# Shaping a minibinder for a DUF4440 domain protein

An arginine sits on a short helical stretch of our target, a DUF4440 domain-containing protein from Actinomycetes. It offers a binder both a positive charge to pair with and a long side chain to lean against. Around it, the site mixes hydrophobic residues, prolines and a few acidic groups.

Target sequence: MSADLHEQAEPGGVASAHDGERAVLAVFDATSGAWADGDGAAFAGRYAENATVILPGVHLRGRADIQRSMGDAFAGPLKGSRRVHTPQSIRFVAEDVAVVVTRSATVFPGEDTPPPGRWELATWTFARRDGRWLVETYHSCPAD

Starting minibinder, 90 residues: MSARVFYLIQLHKLGKKFGDSQLIDFIIEYFKKQAKKDKENSEKYLKAAKIAEEYRKDPLKAYRKFLDFVFENRELRKAAREFLKEIAKR

Predicted starting complex, target first:
Amino acid sequence: MSADLHEQAEPGGVASAHDGERAVLAVFDATSGAWADGDGAAFAGRYAENATVILPGVHLRGRADIQRSMGDAFAGPLKGSRRVHTPQSIRFVAEDVAVVVTRSATVFPGEDTPPPGRWELATWTFARRDGRWLVETYHSCPAD
Amino acid sequence: MSARVFYLIQLHKLGKKFGDSQLIDFIIEYFKKQAKKDKENSEKYLKAAKIAEEYRKDPLKAYRKFLDFVFENRELRKAAREFLKEIAKR
Repeated sequence: MSADLHEQAEPGGVASAHDGERAVLAVFDATSGAWADGDGAAFAGRYAENATVILPGVHLRGRADIQRSMGDAFAGPLKGSRRVHTPQSIRFVAEDVAVVVTRSATVFPGEDTPPPGRWELATWTFARRDGRWLVETYHSCPAD
Repeated sequence: MSARVFYLIQLHKLGKKFGDSQLIDFIIEYFKKQAKKDKENSEKYLKAAKIAEEYRKDPLKAYRKFLDFVFENRELRKAAREFLKEIAKR
């Protein structure tokens, strides 16, 4: 019944399709930068307050949980590492909601590329709140 | 963030709790036990244990190399998950 289903999929008017996509992609750049800097607060700051992260055997609930988990890790086992995200698809399922699939991996010091078995596939859900695009959900599993 | 990264974080935390050398002993014991239970994948379980032992003097590297091998060999993934769950209870 919505007469504008075609328009709900279109970022338009004030924000163009390029603006929405660019804003979502900027979050990947920001989180990868925070990872490389070892900055847990900056990393978690790109997640919504009640964001969820699910991995095999892991369920993080909220920005604070994410910050705590990652902050300690950046000082220890993740020191000097880089996080790579390669978008596979970006879909705006509503004007202010995007679903993104990435191939992702962590590269450690001394490695040119991730080993073959380190790649993950991840689904991200983003929502725009108060003019900001934040991660609402992140769910990943090994790519193979 | 990924399962492998999070498992590495968990191993690091457990290493701080029990001592890295002790945690590596736990890994070796558990995977050797699994090798006896799962004859079809016995060689892979033993290789994972051998990797943990090989890098014992550099625990973060031991954990990373162990996890790389575990995730490259899907048959070992359940055992690694169960190990982490079991050791976390201690």

That arginine is the target's R118. At the start it pairs with the binder's D68 and lies near the binder's R4 and R64. The binder's N-terminus and helix 1 supply most of the interface, with support from helices 4 and 5.

Every structure here, like every gain, loss or tie, is computed rather than measured. Each design makes its swaps on the running best, which at first is the starting sequence.

## Design 1: M1F

M1F, at the binder's N-terminal tip, tightens the predicted hold on the target. Methionine touches the target's F43, V53 and M70. Phenylalanine keeps these, along with backbone hydrogen bonds to R83 and Y138, and also packs against Y47, L55, L60, I66 and Y138. The ring probably fills this hydrophobic pocket more completely. F1 joins the running best.

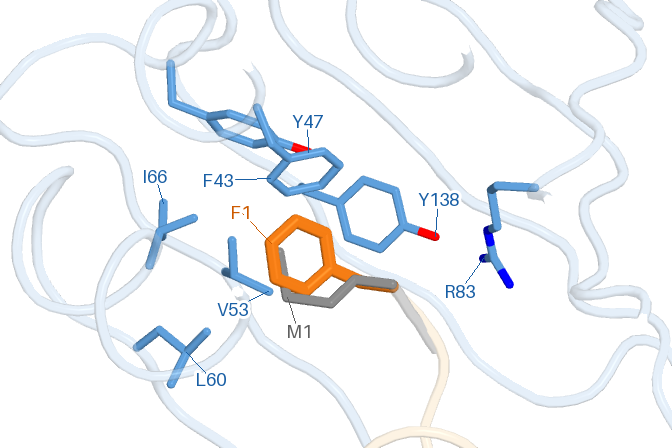
M1F, with the old side chain in gray, the new one in orange, and target residues including F43, Y47 and Y138 in blue. These views use one predicted model apiece and draw its polar contacts as dashes; the text follows the consensus of the predictions, so the two can differ.

## Design 2: F6M

For F6M, in helix 1, the computed change in binding is an increase. Phenylalanine touches the target's L55, V58, L60, S69 and M70, while methionine keeps only V58 and L60. The binder's Y7 gains a hydrogen bond to the target's P56 backbone, and its R4 loses a salt bridge to E120. A flexible side chain may let the helix settle better despite touching less. M6 stays.

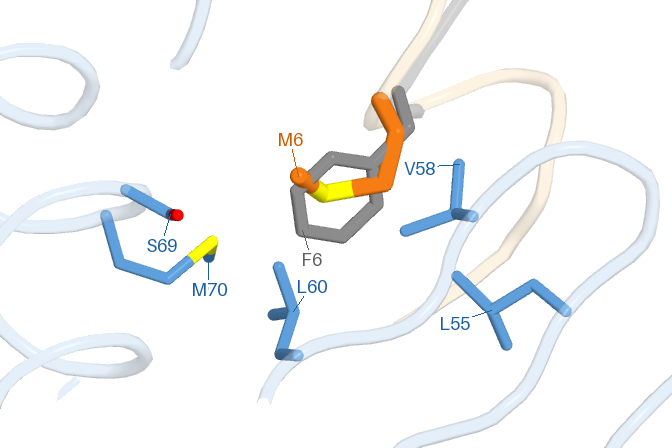
F6M beside the target's L55, V58, L60, S69 and M70.

## Design 3: R64A and E72F

With R64A and E72F in helix 4, the modelled interaction loses a great deal of strength against the running best. Alanine gives up arginine's contact with the target's F108. At position 72, glutamate only grazes the target's P115, whereas phenylalanine rests on P116. Losing F108 is a plausible cost, but the two effects cannot be separated. Both swaps are dropped.

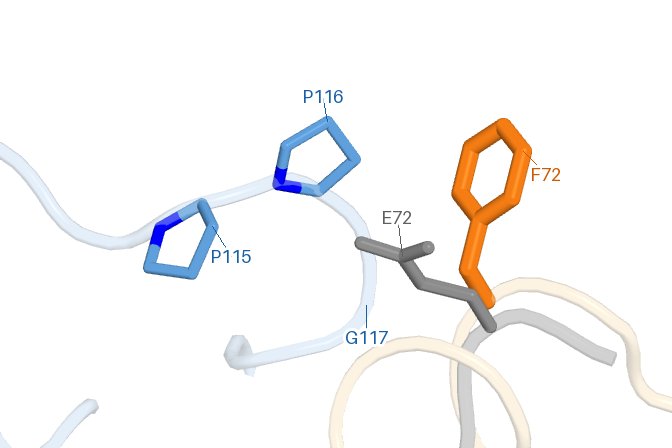
E72F near the target's P115, P116 and G117.

## Design 4: R64I and R81L

R64I and R81L together improve predicted target engagement. Isoleucine keeps helix 4 against the target's F108, and leucine in helix 5 settles onto G57, which arginine hardly reaches. The binder's R4 also regains its salt bridge with the target's E120. Nonpolar side chains may suit these uncharged patches, though neither swap can claim the credit alone. Both carry forward.

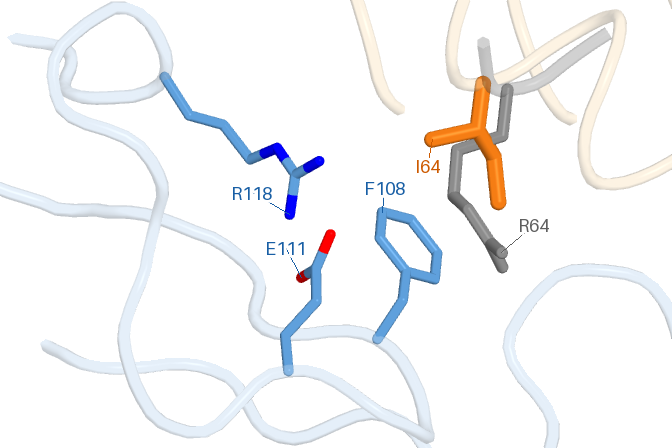
R64I with the target's F108, E111 and R118.

## Design 5: S2Y and I9Y

Predicted engagement wanes sharply with S2Y and I9Y. In the running best, S2 in the N-terminal loop hydrogen-bonds to the target's E120, and I9 in helix 1 sits against A73. The variant cannot be placed reliably, so its contacts are unknown. Crowding by either tyrosine is one possible cause. Neither is kept.

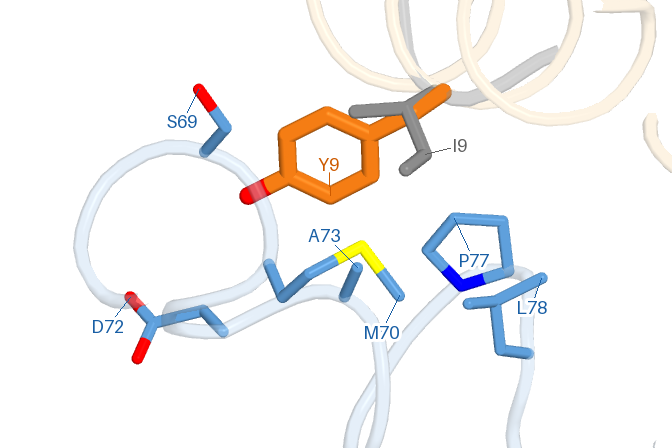
I9Y, with the variant laid onto the earlier design's pose, near the target's M70, A73 and P77.

## Design 6: A3Q

A3Q, at the start of helix 1, loosens the predicted hold. Glutamine touches the target's P56, as alanine does, but the binder loses Y7's hydrogen bond to P56 and L81's contact with G57. The longer side chain may nudge the binder off this target loop. Alanine stays.

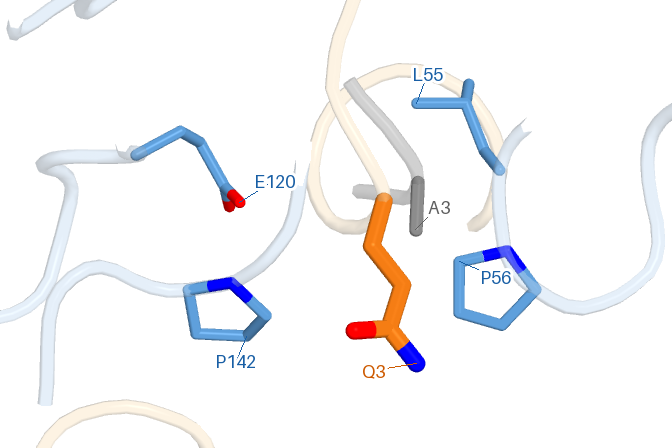
A3Q among the target's L55, P56, E120 and P142.

## Design 7: R74Y

For R74Y, in helix 5, computed binding shows essentially no change. Arginine hydrogen-bonds to the backbone of the target's D144, while tyrosine finds no lasting partner. The binder's R77 picks up that bond, which may explain the tie. The running best keeps R74.

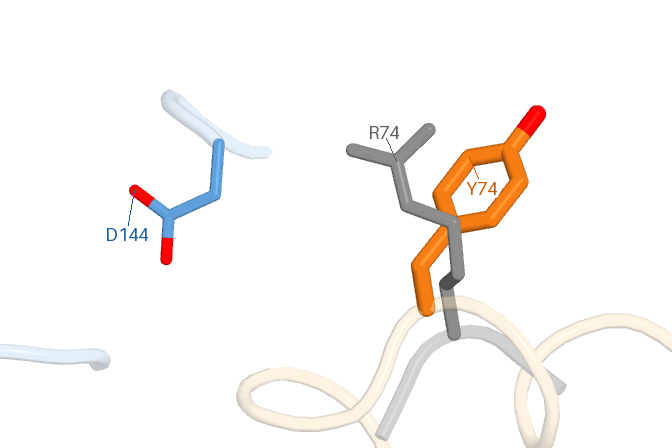
R74Y beside the target's D144.

## Design 8: F1E

With F1E, the modelled interaction is far weaker than that of the running best. Glutamate keeps the backbone hydrogen bonds, still touches the target's F43, V53 and M70, and hydrogen-bonds to Y47. The ring's wider packing is gone, however, and burying a charge in this oily pocket is probably expensive. F1 remains.

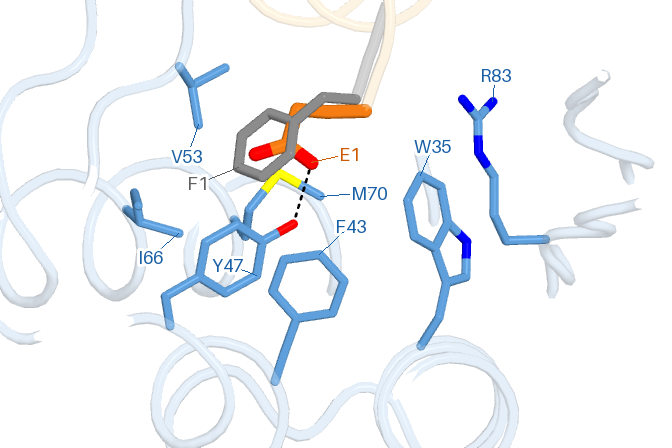
F1E among target residues including F43, Y47, V53 and M70.

## Design 9: I9V and D68P

I9V and D68P greatly reduce predicted engagement. Beforehand, I9 touches the target's A73 and D68 forms a salt bridge with R118. Afterwards, no trustworthy arrangement of the complex emerges. Proline removes the charge and may distort helix 4, while valine has less reach, so either could contribute. Both are discarded.

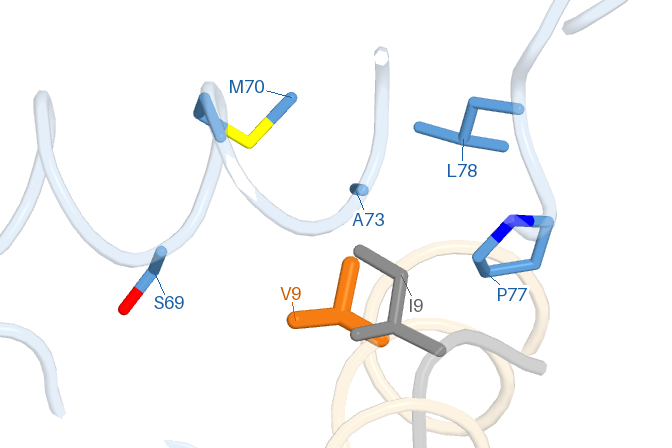
I9V near the target's M70, A73 and L78.

## Design 10: R4Y and H12K

Modelled engagement falls with R4Y and H12K, both in helix 1. Arginine makes a salt bridge with the target's E120 and a hydrogen bond to the G117 backbone. Tyrosine gives these up, stays against R118 and adds F108. Lysine touches the target's P77, as histidine does, and the binder's S2 loses its hydrogen bond to E120. These contacts do not reveal which swap is costly, and the pair is set aside.

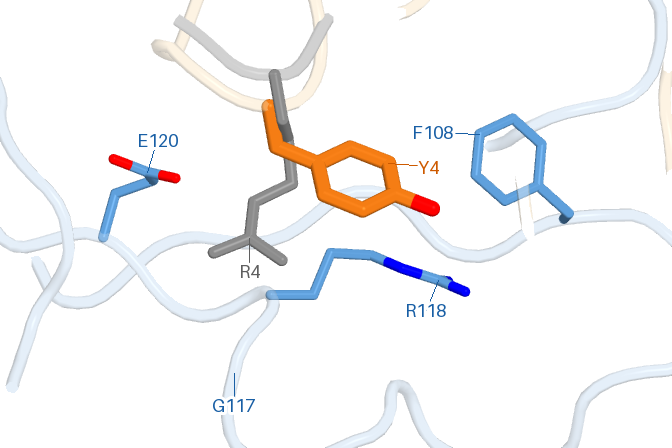
R4Y with the target's F108, G117, R118 and E120.

## Design 11: R4D

R4D leaves the binder with a looser predicted hold. Aspartate loses arginine's contacts with the target's G117 and R118 and puts a negative charge beside E120, likely turning attraction into repulsion. The binder's Y7 and L81 also let go of the target's P56 and G57. The swap is not kept.

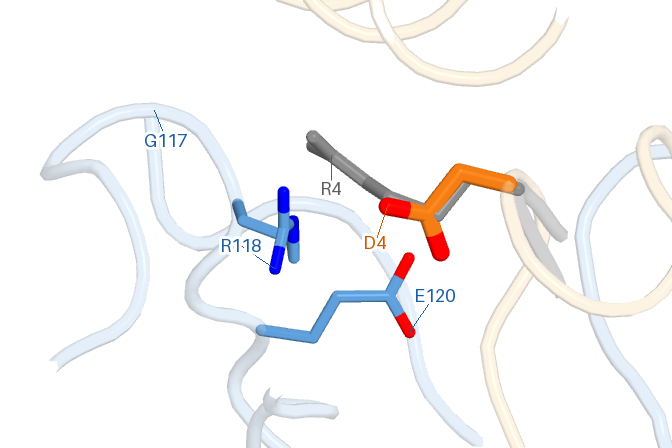
R4D beside the target's G117, R118 and E120.

## Design 12: M6R

For M6R, the computed change in binding is a large decrease. Arginine keeps methionine's contact with the target's V58 and adds G57, but the binder's V5, Y7 and L81 lose their contacts with W35, P56 and G57, respectively. A long, charged side chain seems to fit poorly on this hydrophobic patch. Methionine stays.

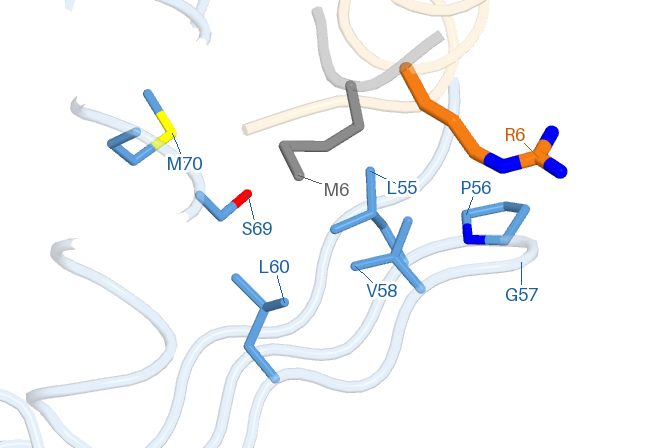
M6R near target residues including G57, V58 and L60.

## Design 13: R4Y

With R4Y alone, the modelled interaction gains strength over the running best. Tyrosine again trades the polar links to the target's G117 and E120 for packing against F108 and R118. The binder's I9 also reaches the target's M70, and its D68 reaches P115. A neutral ring plausibly relieves the repulsion with R118 while covering surface that aspartate cannot.

Y4 carries forward. Design 10 differs from this one only by H12K, which points to lysine as the liability there.

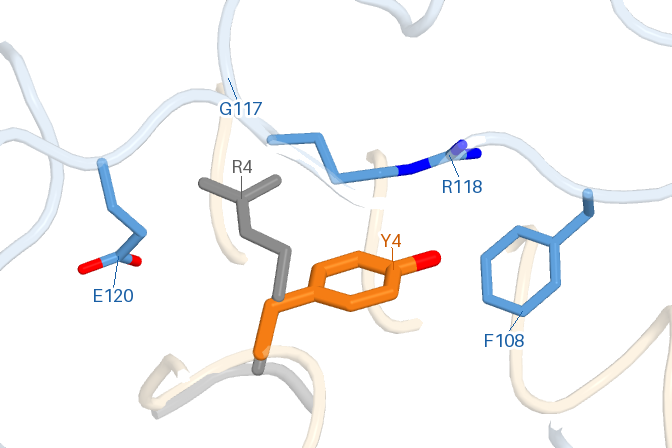
R4Y among the target's F108, G117, R118 and E120.

## Design 14: L81I

L81I, in helix 5, reduces predicted engagement. Leucine lies against the target's G57, whereas isoleucine merely brushes P56, and the binder's I9 loses its contact with M70. The two side chains are the same size, so the position of the branch probably matters. Leucine remains.

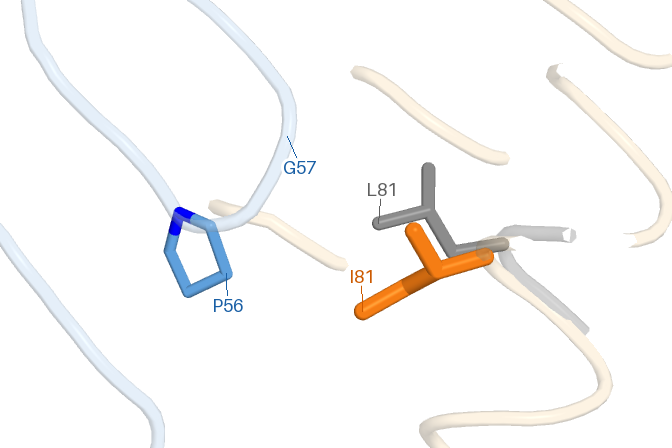
L81I beside the target's P56 and G57.

## Design 15: S2Y

Computed engagement drops steeply with S2Y alone. Serine sits against the target's E120, but tyrosine lands on G57 and the binder shifts. New contacts form, yet the binder's F1 loses the target's F43, Y47 and V53. Bulk at position 2 appears to pry F1 from its pocket, which may also help explain Design 5. Serine stays.

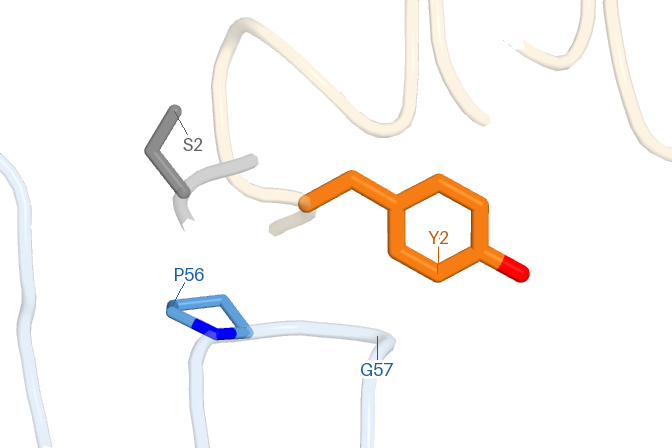
S2Y, with the old binder laid onto the new pose, near the target's P56 and G57.

## Design 16: E72Q and L84I

E72Q in helix 4 and L84I in helix 5 loosen the predicted hold. The hydrogen bond from position 72 moves from the target's G117 backbone to that of P116, while position 84 makes no stable contact either way. The binder also loses Y7's bond to P56 and I9's contact with M70. Those losses may matter, but they cannot be pinned on either swap. Neither is kept.

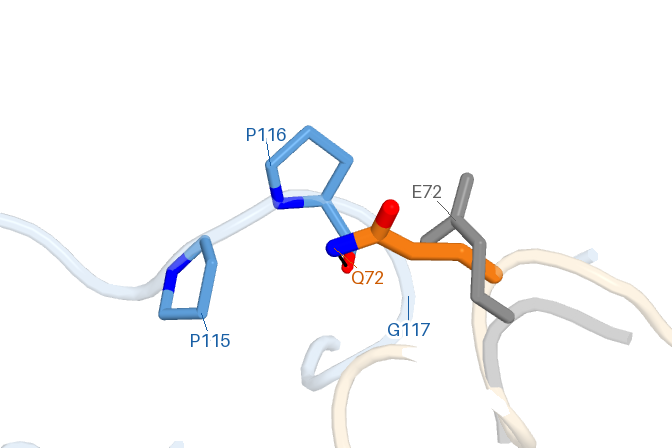
E72Q near the target's P115, P116 and G117.

## The result: M1F, R4Y, F6M, R64I and R81L

Design 13 is the overall best. Its predicted binding is far better than that of the starting design, and its interface is modelled with confidence.

Final sequence: FSAYVMYLIQLHKLGKKFGDSQLIDFIIEYFKKQAKKDKENSEKYLKAAKIAEEYRKDPLKAYIKFLDFVFENRELRKAALEFLKEIAKR

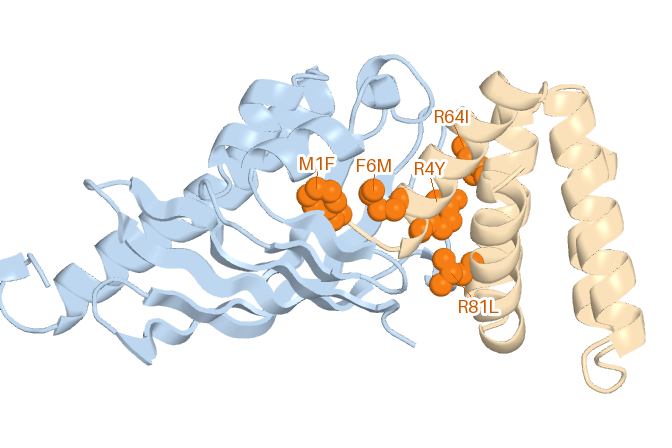
The whole final complex, with the target in pale blue, the binder in pale orange and side chains that differ from the start as orange spheres.

## What this target wants from a binder

The predictions favor an aromatic anchor at binder position 1, filling the pocket around the target's F43, Y47 and V53 while its backbone bonds to R83 and Y138. Small residues should follow, with serine at 2 and alanine at 3. In helix 1, they favor tyrosine at 4 against the target's F108 and R118, flexible nonpolar methionine at 6 against V58, and histidine over lysine at 12.

Farther along, isoleucine at 64 and leucine at 81 are favored as a pair, covering the target's F108 and G57. The best design also retains I9 and the salt bridge from D68, though neither is tested alone. Position 74 tolerates tyrosine.

The models argue against glutamate at 1, aspartate at 4, arginine at 6, bulky residues at 2 or 3, and isoleucine at 81. Several designs with weaker predicted binding lose contact with the target's P56 and G57, so that loop looks worth holding on to.